Reshaping a minibinder against chloroplast initiation factor IF-3

An arginine on one strand of the target sits among isoleucines, offering a binder both a positive charge and a long side chain to lean against. The target is chloroplast translation initiation factor IF-3 from Gracilaria tenuistipitata var. liui, and the binder is a helical protein of 64 residues. Every structure and every shift in binding described here comes from computation, not from measurement.

Target sequence: MLDKSKKERKRNEIEPLINERIKYSQIRLIDTSGSQLGIYSSSEALTIALNAGLDLVLISEKSNPPVCRIIDYGKYKFAQEKKAKEAKKKQHNVTIKEVKMRYKIDVHDYNVRINQAFRFLQGGDKVKANVIFRGREIQHTKLAIELLNKMAQDLSHISEIQQPPAKDGKNMIMILSPKKI

Starting binder: PLSEEAQFEFDNMVFEAAVAFGADDETIEELVDIYSEVLQTGDPELRREFYRLYERLRERAARQ

The two are predicted to dock like this:
């Protein structure tokens, strides 16, 4: 069974034919400035590209005649790799991990929750910090806000507040996003 | 005039359309014609026309 990540990498690694690998009796040639130079054999076009210290790159095989461009293929490939890396960072699906607390949490339990949130944020996940009220505890909203603000401050070196503490029924919820360094 | 990186972006979009979208040859020719004018002029209206056609081809390919 193909791994989805491997399949996507193989498709992204499909590369245009370049230089001597391009073999057509006629191609439409476009120079570095984007100007159309006209119709050439691939061998003539290759000579033009190499004399300029550049590469001949097959842009569209489906065209009639096929379209080739004179460019620095190394720069083209580097630009495409850079763009692909940036797109992967933007496509990174961030999950939201929940950390539950009571407003009267003791120091030990607080440290456990902080360590959980820290690990989730390091893994690139968002953290939903949820203070749960029981019965009359809902009257202590200010203390829950103070606790969540303390948590945000304690994690401020690796996180940003996406949603400040806000009441949601019998819960007080804050959302932290991982910082991008 | 377009930056070199912007030109490479259009180069790649045409290449993707030609190899991956399964578009018919006539539609690819239309895309290439706009592409060559975009490279030469950098005209914002031609760039928008190119993106419109490219996205139409991408969407059609996704449905197939």
């Amino acid at each position: 069974m193909l791994d989805k990540s491997k399949k996507e990498r193989k498709r992204n690694e499909i590369e245009p034919l370049i230089n001597e690998r391009i073999k057509y009796s006629q191609i439409r040639l476009i120079d570095t400035s984007g100007s159309q130079l006209g119709i050439y054999s691939s061998s003539e076009a290759l000579t033009i590209a190499l004399n300029a210290g550049l590469d001949l790159v097959l842009i569209s095989e489906k065209s009639n005649p096929p379209v080739c461009r004179i460019i620095d293929y190394g720069k083209y490939k580097f630009a495409q790799e850079k763009k692909a890396k940036e797109a992967k960072k933007k496509q990174h699906n961030v999950t939201i991990k929940e950390v539950k607390m009571r407003y009267k949490i003791d120091v030990h339990d607080y440290n456990v929750r902080i360590n959980q949130a820290f690990r989730f944020l390091q893994g690139g996940d968002k953290v939903k910090a949820n203070v749960i009220f029981r019965g009359r505890e809902i009257q202590h909203t200010k203390l829950a806000i103070e606790l969540l603000n303390k948590m945000a401050q304690d994690l401020s070196h690796i996180s940003e507040i996406q949603q400040p503490p806000a009441k949601d029924g019998k819960n007080m919820i804050m959302i932290l996003s991982p910082k991008k360094i | 005039p377009l930056s070199e990186e912007a030109q490479f972006e259009f180069d790649n979009m045409v290449f993707e359309a030609a190899v991956a979208f399964g578009a018919d040859d006539e539609t690819i020719e239309e895309l290439v014609d706009i592409y060559s004018e975009v490279l030469q002029t950098g005209d914002p209206e031609l760039r928008r026309e190119f993106y419109r056609l490219y996205e139409r081809l991408r969407e059609r390919a996704a449905r197939q």

That arginine is the target's Arg69. The binder's first helix pairs Asp11 with it and sets Phe8 against the target's Ile71, Lys75 and Tyr76. The second helix reaches the target's Arg28, Gln36 and the loop around Lys62. Each variant is built on, and compared with, the best design so far, called the incumbent. Replacements always refer to the binder.

The variant p.Glu4Arg + p.Phe8Thr is predicted to bind far more weakly, and no reliable pose emerges. In the incumbent's first helix, Glu4 forms a salt bridge with the target's Lys75, beside the Phe8 ring. Arginine reverses that charge and threonine covers much less surface, so either could be responsible. Neither is kept.

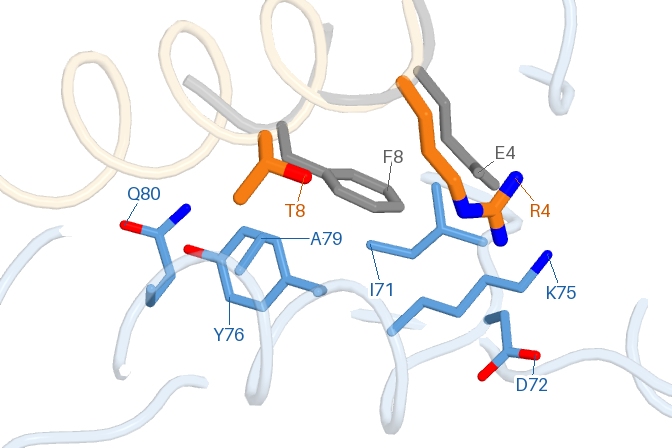
The replacements p.Glu4Arg + p.Phe8Thr are laid onto the earlier pose near the target's Ile71, Lys75 and Tyr76, with old side chains gray, new ones orange and target residues blue. Only one of the repeated predictions is pictured each time, with dashes for its possible hydrogen bonds; the text follows the consensus of the predictions, so the two can differ.

Next, p.Asp11His is computed to be unfavorable. Histidine still rests against the target's Ile59 and adds Ile71 and Tyr76, but the salt bridge to Arg69 disappears. The binder's Phe15 also slips off the target's Ile14 and Glu15. New hydrogen bonds elsewhere do not appear to compensate, which suggests that negative charge suits this position. Asp11 stays.

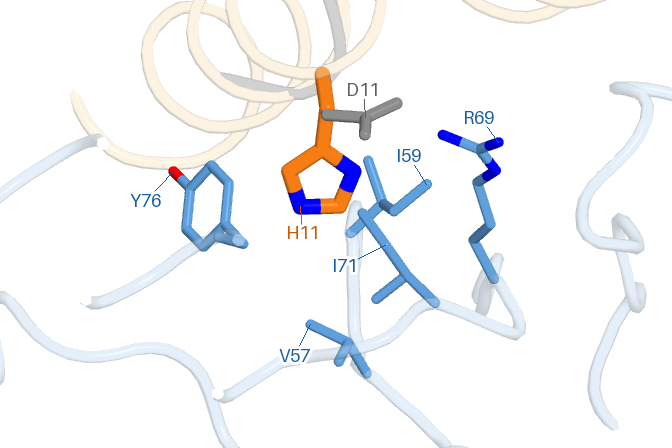
The replacement p.Asp11His is shown near the target's Ile59, Arg69, Ile71 and Tyr76, with the old binder laid onto the new pose.

With p.Glu55Tyr, the binder is predicted to bind better. Neither side chain at this third-helix position makes a steady contact with the target, so no direct interaction explains the gain. Elsewhere, the binder's Ala18 meets the target's Lys62 and Asp25 forms a salt bridge with it, while some second-helix packing is lost. The effect may be indirect. This variant becomes the incumbent.

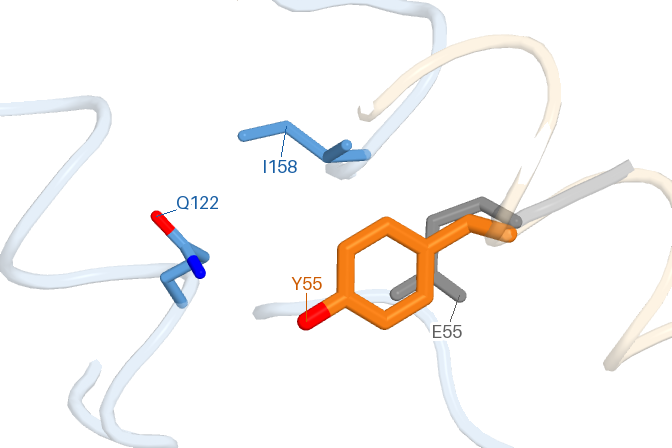
The replacement p.Glu55Tyr is shown with the target's Gln122 and Ile158, with the old binder laid onto the new pose.

The replacement p.Leu39Met is expected to hurt greatly, leaving the binder's placement uncertain. Leu39, in the second helix, lies against the target's Gly34 and Arg69. Methionine is also hydrophobic, but longer and more flexible, so leucine's compact, branched shape is probably what fits here. Leucine is retained.

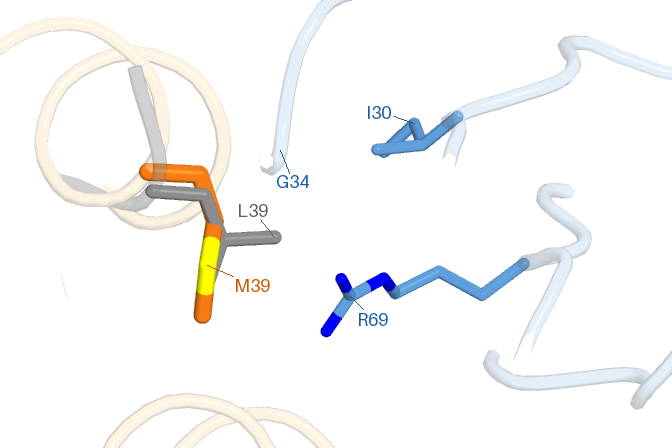
The replacement p.Leu39Met is laid onto the earlier pose beside the target's Ile30, Gly34 and Arg69.

The pair p.Gln7Ala + p.Ala20Gly is computed to be favorable. Both lie in the first helix. Gln7 hydrogen-bonds to the target's Arg69, which alanine only grazes, and position 20 has no lasting contact before or after. The contacts offer no reason for the gain, and neither replacement can claim it alone, but that hydrogen bond seems dispensable. Both are carried forward.

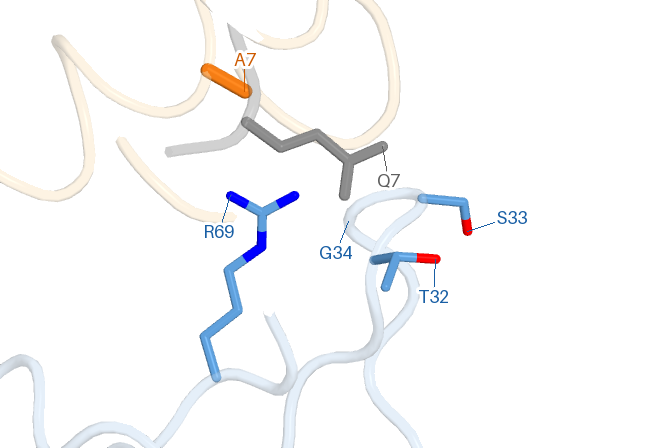
The replacement p.Gln7Ala is shown near the target's Ser33, Gly34 and Arg69.

For p.Val19Arg, predicted binding is essentially unchanged. Valine, late in the first helix, brushes the target's Ile14, and arginine brushes Glu15 without forming a salt bridge. The binder's Tyr51 and Tyr55 also reach the target's Phe118 and Ile158, respectively, to no evident benefit. The incumbent stands.

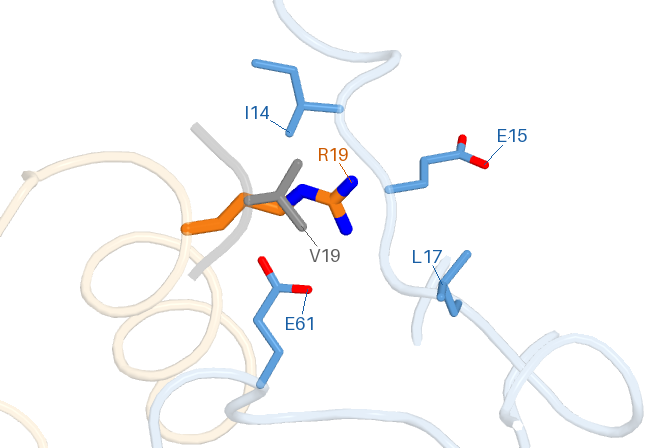
The replacement p.Val19Arg is shown with the target's Ile14, Glu15 and Glu61.

The variant p.Arg52Phe is computed to be neutral. Arginine at this third-helix position has no steady partner, whereas phenylalanine settles against the target's Phe118. Aromatic rings often pair well, but this contact lies outside the main site and may be too peripheral to matter. It is not adopted.

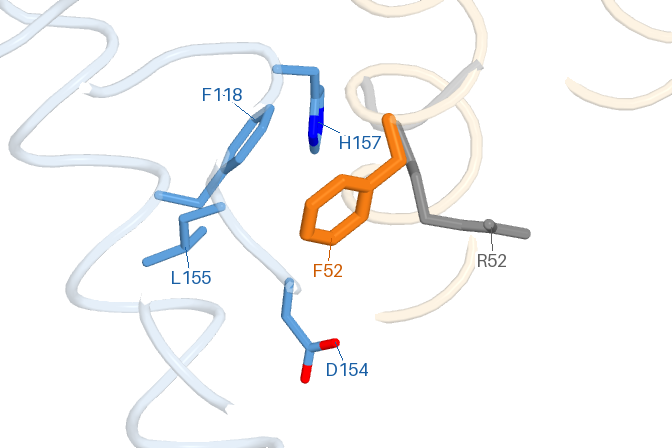
The replacement p.Arg52Phe is shown near the target's Phe118 and Leu155, with the old binder laid onto the new pose.

Combining p.Asp25Glu + p.Ser36His in the second helix gives a variant predicted to bind much worse, with no trustworthy pose. In the incumbent, Asp25 pairs with the target's Lys62, and Ser36 hydrogen-bonds to the target's Gln36. Glutamate preserves the charge, while histidine puts a ring where a small side chain sits. Crowding at position 36 is therefore plausible, though not isolated. Both are discarded.

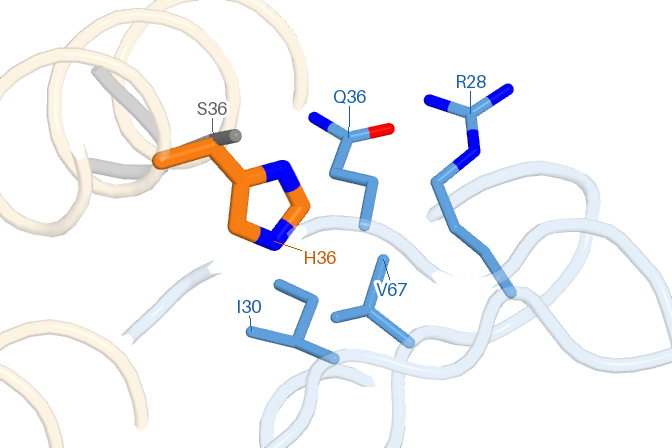
The replacement p.Ser36His is laid onto the earlier pose among the target's Arg28, Ile30, Gln36 and Val67.

The replacement p.Ala18Asp is expected to help. Alanine in the first helix simply rests on the target's Ser60. Aspartate hydrogen-bonds to that serine and to the backbone of Glu61 and Lys62, and lies against Lys62. A short carboxylate is well suited to accepting hydrogen bonds from a loop's backbone amides, which probably outweighs the nearby negative charge of Glu61. The binder's Val32 also gains the target's Val67, although the binder's Glu29 and Leu39 each give up some contact. Asp18 joins the incumbent.

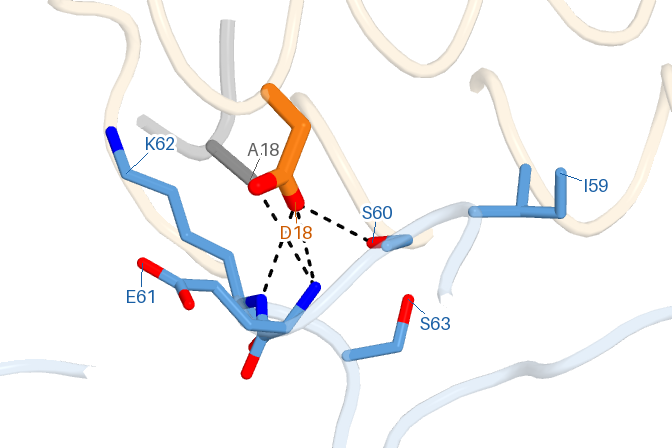
The replacement p.Ala18Asp is shown beside the target's Ser60, Glu61 and Lys62.

No real change in binding is predicted for p.Tyr51Val. Neither the ring nor the smaller valine holds a steady contact from this third-helix position, consistent with a residue outside the working interface. Tyr51 remains.

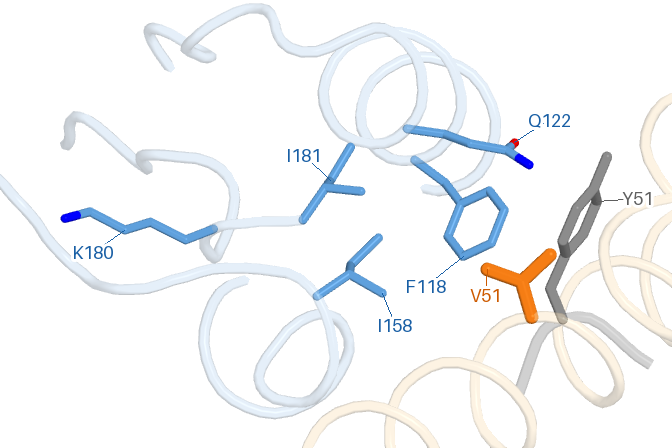
The replacement p.Tyr51Val is shown with the target's Phe118, Gln122 and Ile158.

The variant p.Phe21Tyr is predicted to bind more weakly. Phenylalanine, in the loop after the first helix, has no regular target partner, and tyrosine only skims the target's Arg11. The binder's Asp25 loses its packing against the target's Lys62, while Asp18 and Leu39 gain contacts. These mixed shifts do not clearly explain the result. The incumbent is unchanged.

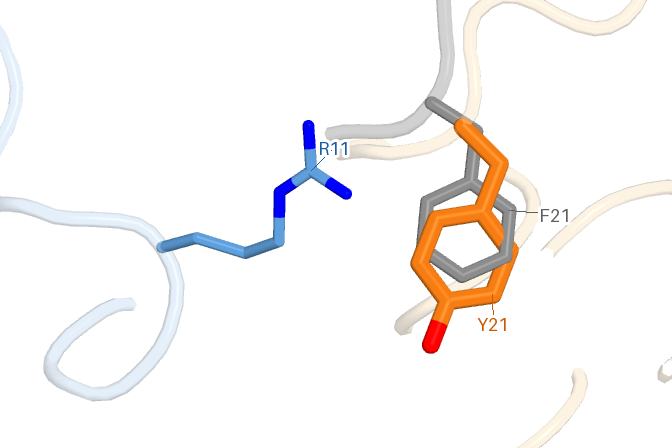
The replacement p.Phe21Tyr is shown near the target's Arg11.

Together, p.Glu5Ser + p.Phe8Leu are computed to be strongly unfavorable, and the complex cannot be placed with confidence. The binder's Glu5 has only glancing contact with the target's Ala79 and Lys82, whereas Phe8 covers Ile71, Lys75 and Tyr76. Leucine keeps the hydrophobic character but lacks the flat ring. Both variants that remove Phe8 fare very poorly, which points to the ring, although each also removes a glutamate. Glu5 and Phe8 are kept.

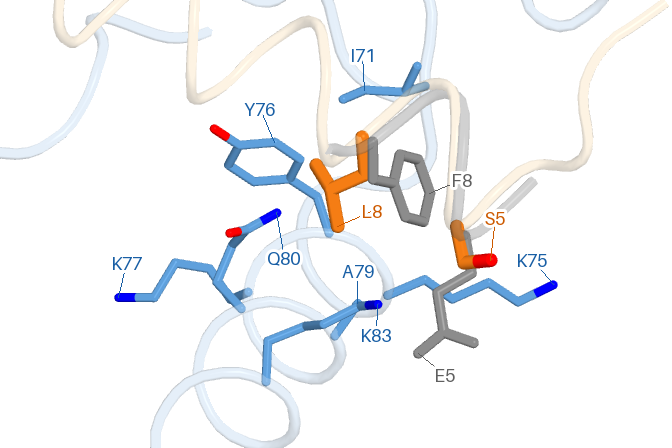
The replacements p.Glu5Ser + p.Phe8Leu are laid onto the earlier pose near the target's Ile71, Lys75, Tyr76 and Ala79.

With p.Asp25Ala + p.Ser36Ala, the binder is predicted to bind more tightly. By now Asp25 lies against the target's Lys62 without a steady salt bridge, and Ser36 only brushes the target's Ile30, Gly34 and Gln36. The alanines make light contact with much the same places. Alanine favors helices, and a small side chain at position 36 agrees with the earlier suspicion of crowding, but the credit cannot be divided. Both enter the incumbent.

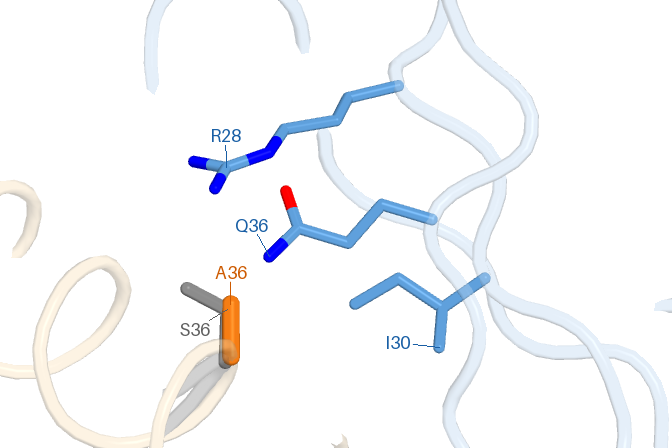
The replacement p.Ser36Ala is shown near the target's Arg28, Ile30 and Gln36.

The variant p.Asn12His + p.Glu29Asp is predicted to bind about as well as the incumbent. In the first helix, histidine reproduces asparagine's hydrogen bond to the target's Tyr76 and its contact with Gln80. In the second, aspartate, like glutamate, meets the target's Ser63 and hydrogen-bonds to the backbone of Asn64. Preserved interactions likely explain the level result, and neither replacement is taken up.

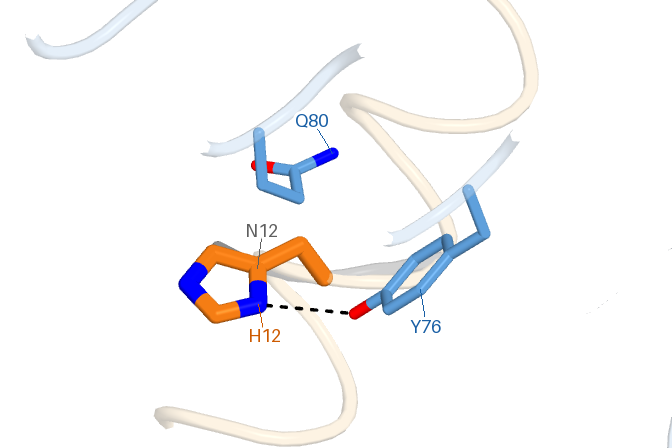
The replacement p.Asn12His is shown beside the target's Tyr76 and Gln80, with the old binder laid onto the new pose.

The replacement p.Glu59Asp is expected neither to help nor to hurt. It shortens a third-helix side chain while keeping its charge, and neither version engages the target steadily. Glu59 stays.

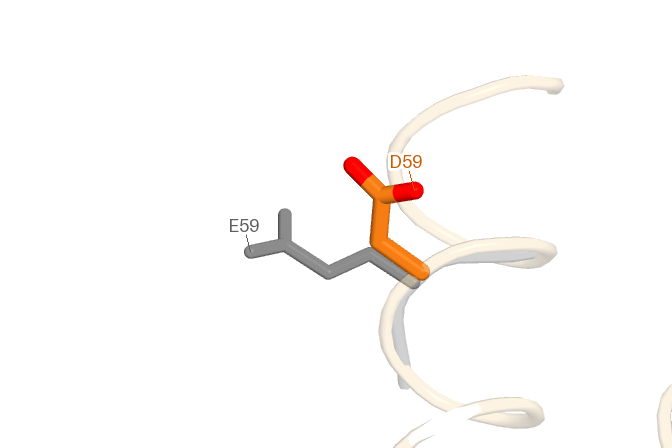
The replacement p.Glu59Asp is shown with no target residue close enough to be drawn.

Pairing p.Asn12His + p.Val19Arg leaves computed binding about where it is. Histidine again keeps the contacts with the target's Tyr76 and Gln80. This time Arg19, replacing a valine with no steady partner, forms a salt bridge with the target's Glu61 and hydrogen-bonds to the backbone of Leu58 and Ile59. The cost of ordering a flexible arginine and stripping away its water may offset these additions. The incumbent holds.

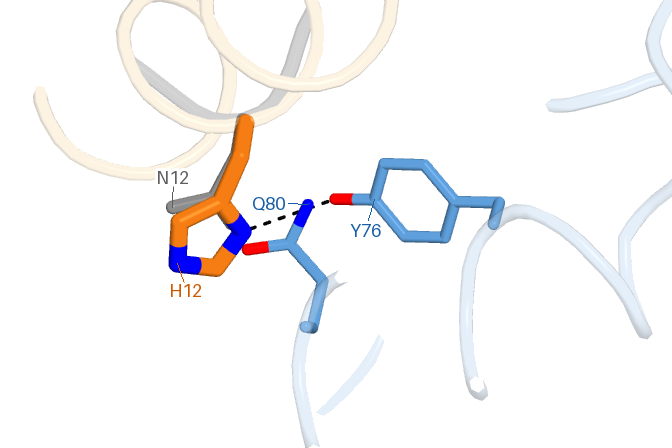
The replacement p.Asn12His is shown with the target's Tyr76 and Gln80.

For p.Gln40Arg + p.Leu46Asp, the predicted effect is negligible. The second helix trades Gln40's hydrogen bond to the target's Gln36 for a faint touch on Gly34, while the binder's Leu39 gains the target's Ile30. Position 46, in the third helix, has no steady contact either way. The lost bond may be minor or compensated. Neither replacement is kept.

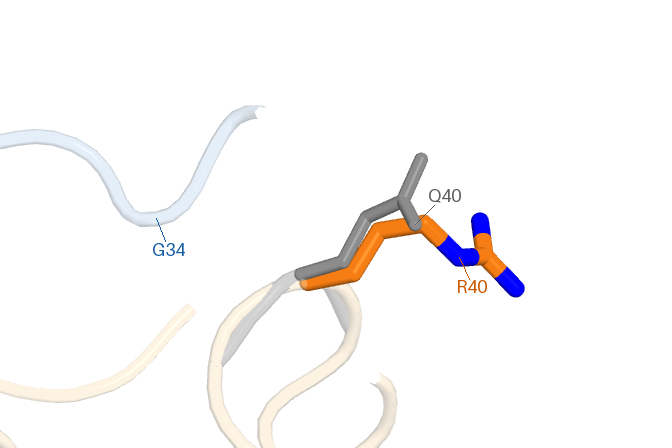
The replacement p.Gln40Arg is shown near the target's Gly34, with the old binder laid onto the new pose.

The best design overall carries p.Gln7Ala + p.Ala18Asp + p.Ala20Gly + p.Asp25Ala + p.Ser36Ala + p.Glu55Tyr. It is predicted to bind far better than the starting binder, with a confidently modelled interface.

Final binder: PLSEEAAFEFDNMVFEADVGFGADAETIEELVDIYAEVLQTGDPELRREFYRLYYRLRERAARQ

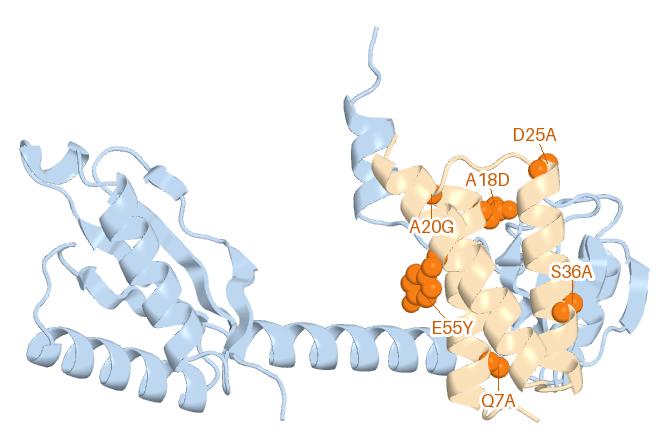
The whole final complex is shown with the target pale blue, the binder pale orange and the side chains that differ from the start as orange spheres.

Against this target, the predictions favor an aspartate at binder position 11 to pair with the target's Arg69, a leucine at 39 to lie against that same arginine, and an aspartate at 18 to hydrogen-bond with the target from Ser60 to Lys62. They also appear to favor an aromatic ring at binder position 8 over the target's Ile71, Lys75 and Tyr76, with the binder's Glu4, Glu5 and Glu9 facing the target's Lys75, Lys82 and Lys83. Binder position 12 accepts either asparagine or histidine as a partner for the target's Tyr76.

Small side chains seem to suit binder positions 7, 20, 25 and 36, although these are only tested in pairs, and tyrosine at 55 is favored for reasons the contacts leave open. The predictions argue against histidine at 11, methionine at 39 and tyrosine at 21 and, less certainly, against bulk at 36 or losing the ring at 8. Added contacts from arginine at 19 or phenylalanine at 52 bring no computed gain, so the predictions favor a close chemical fit at the main site over simply touching more of the target.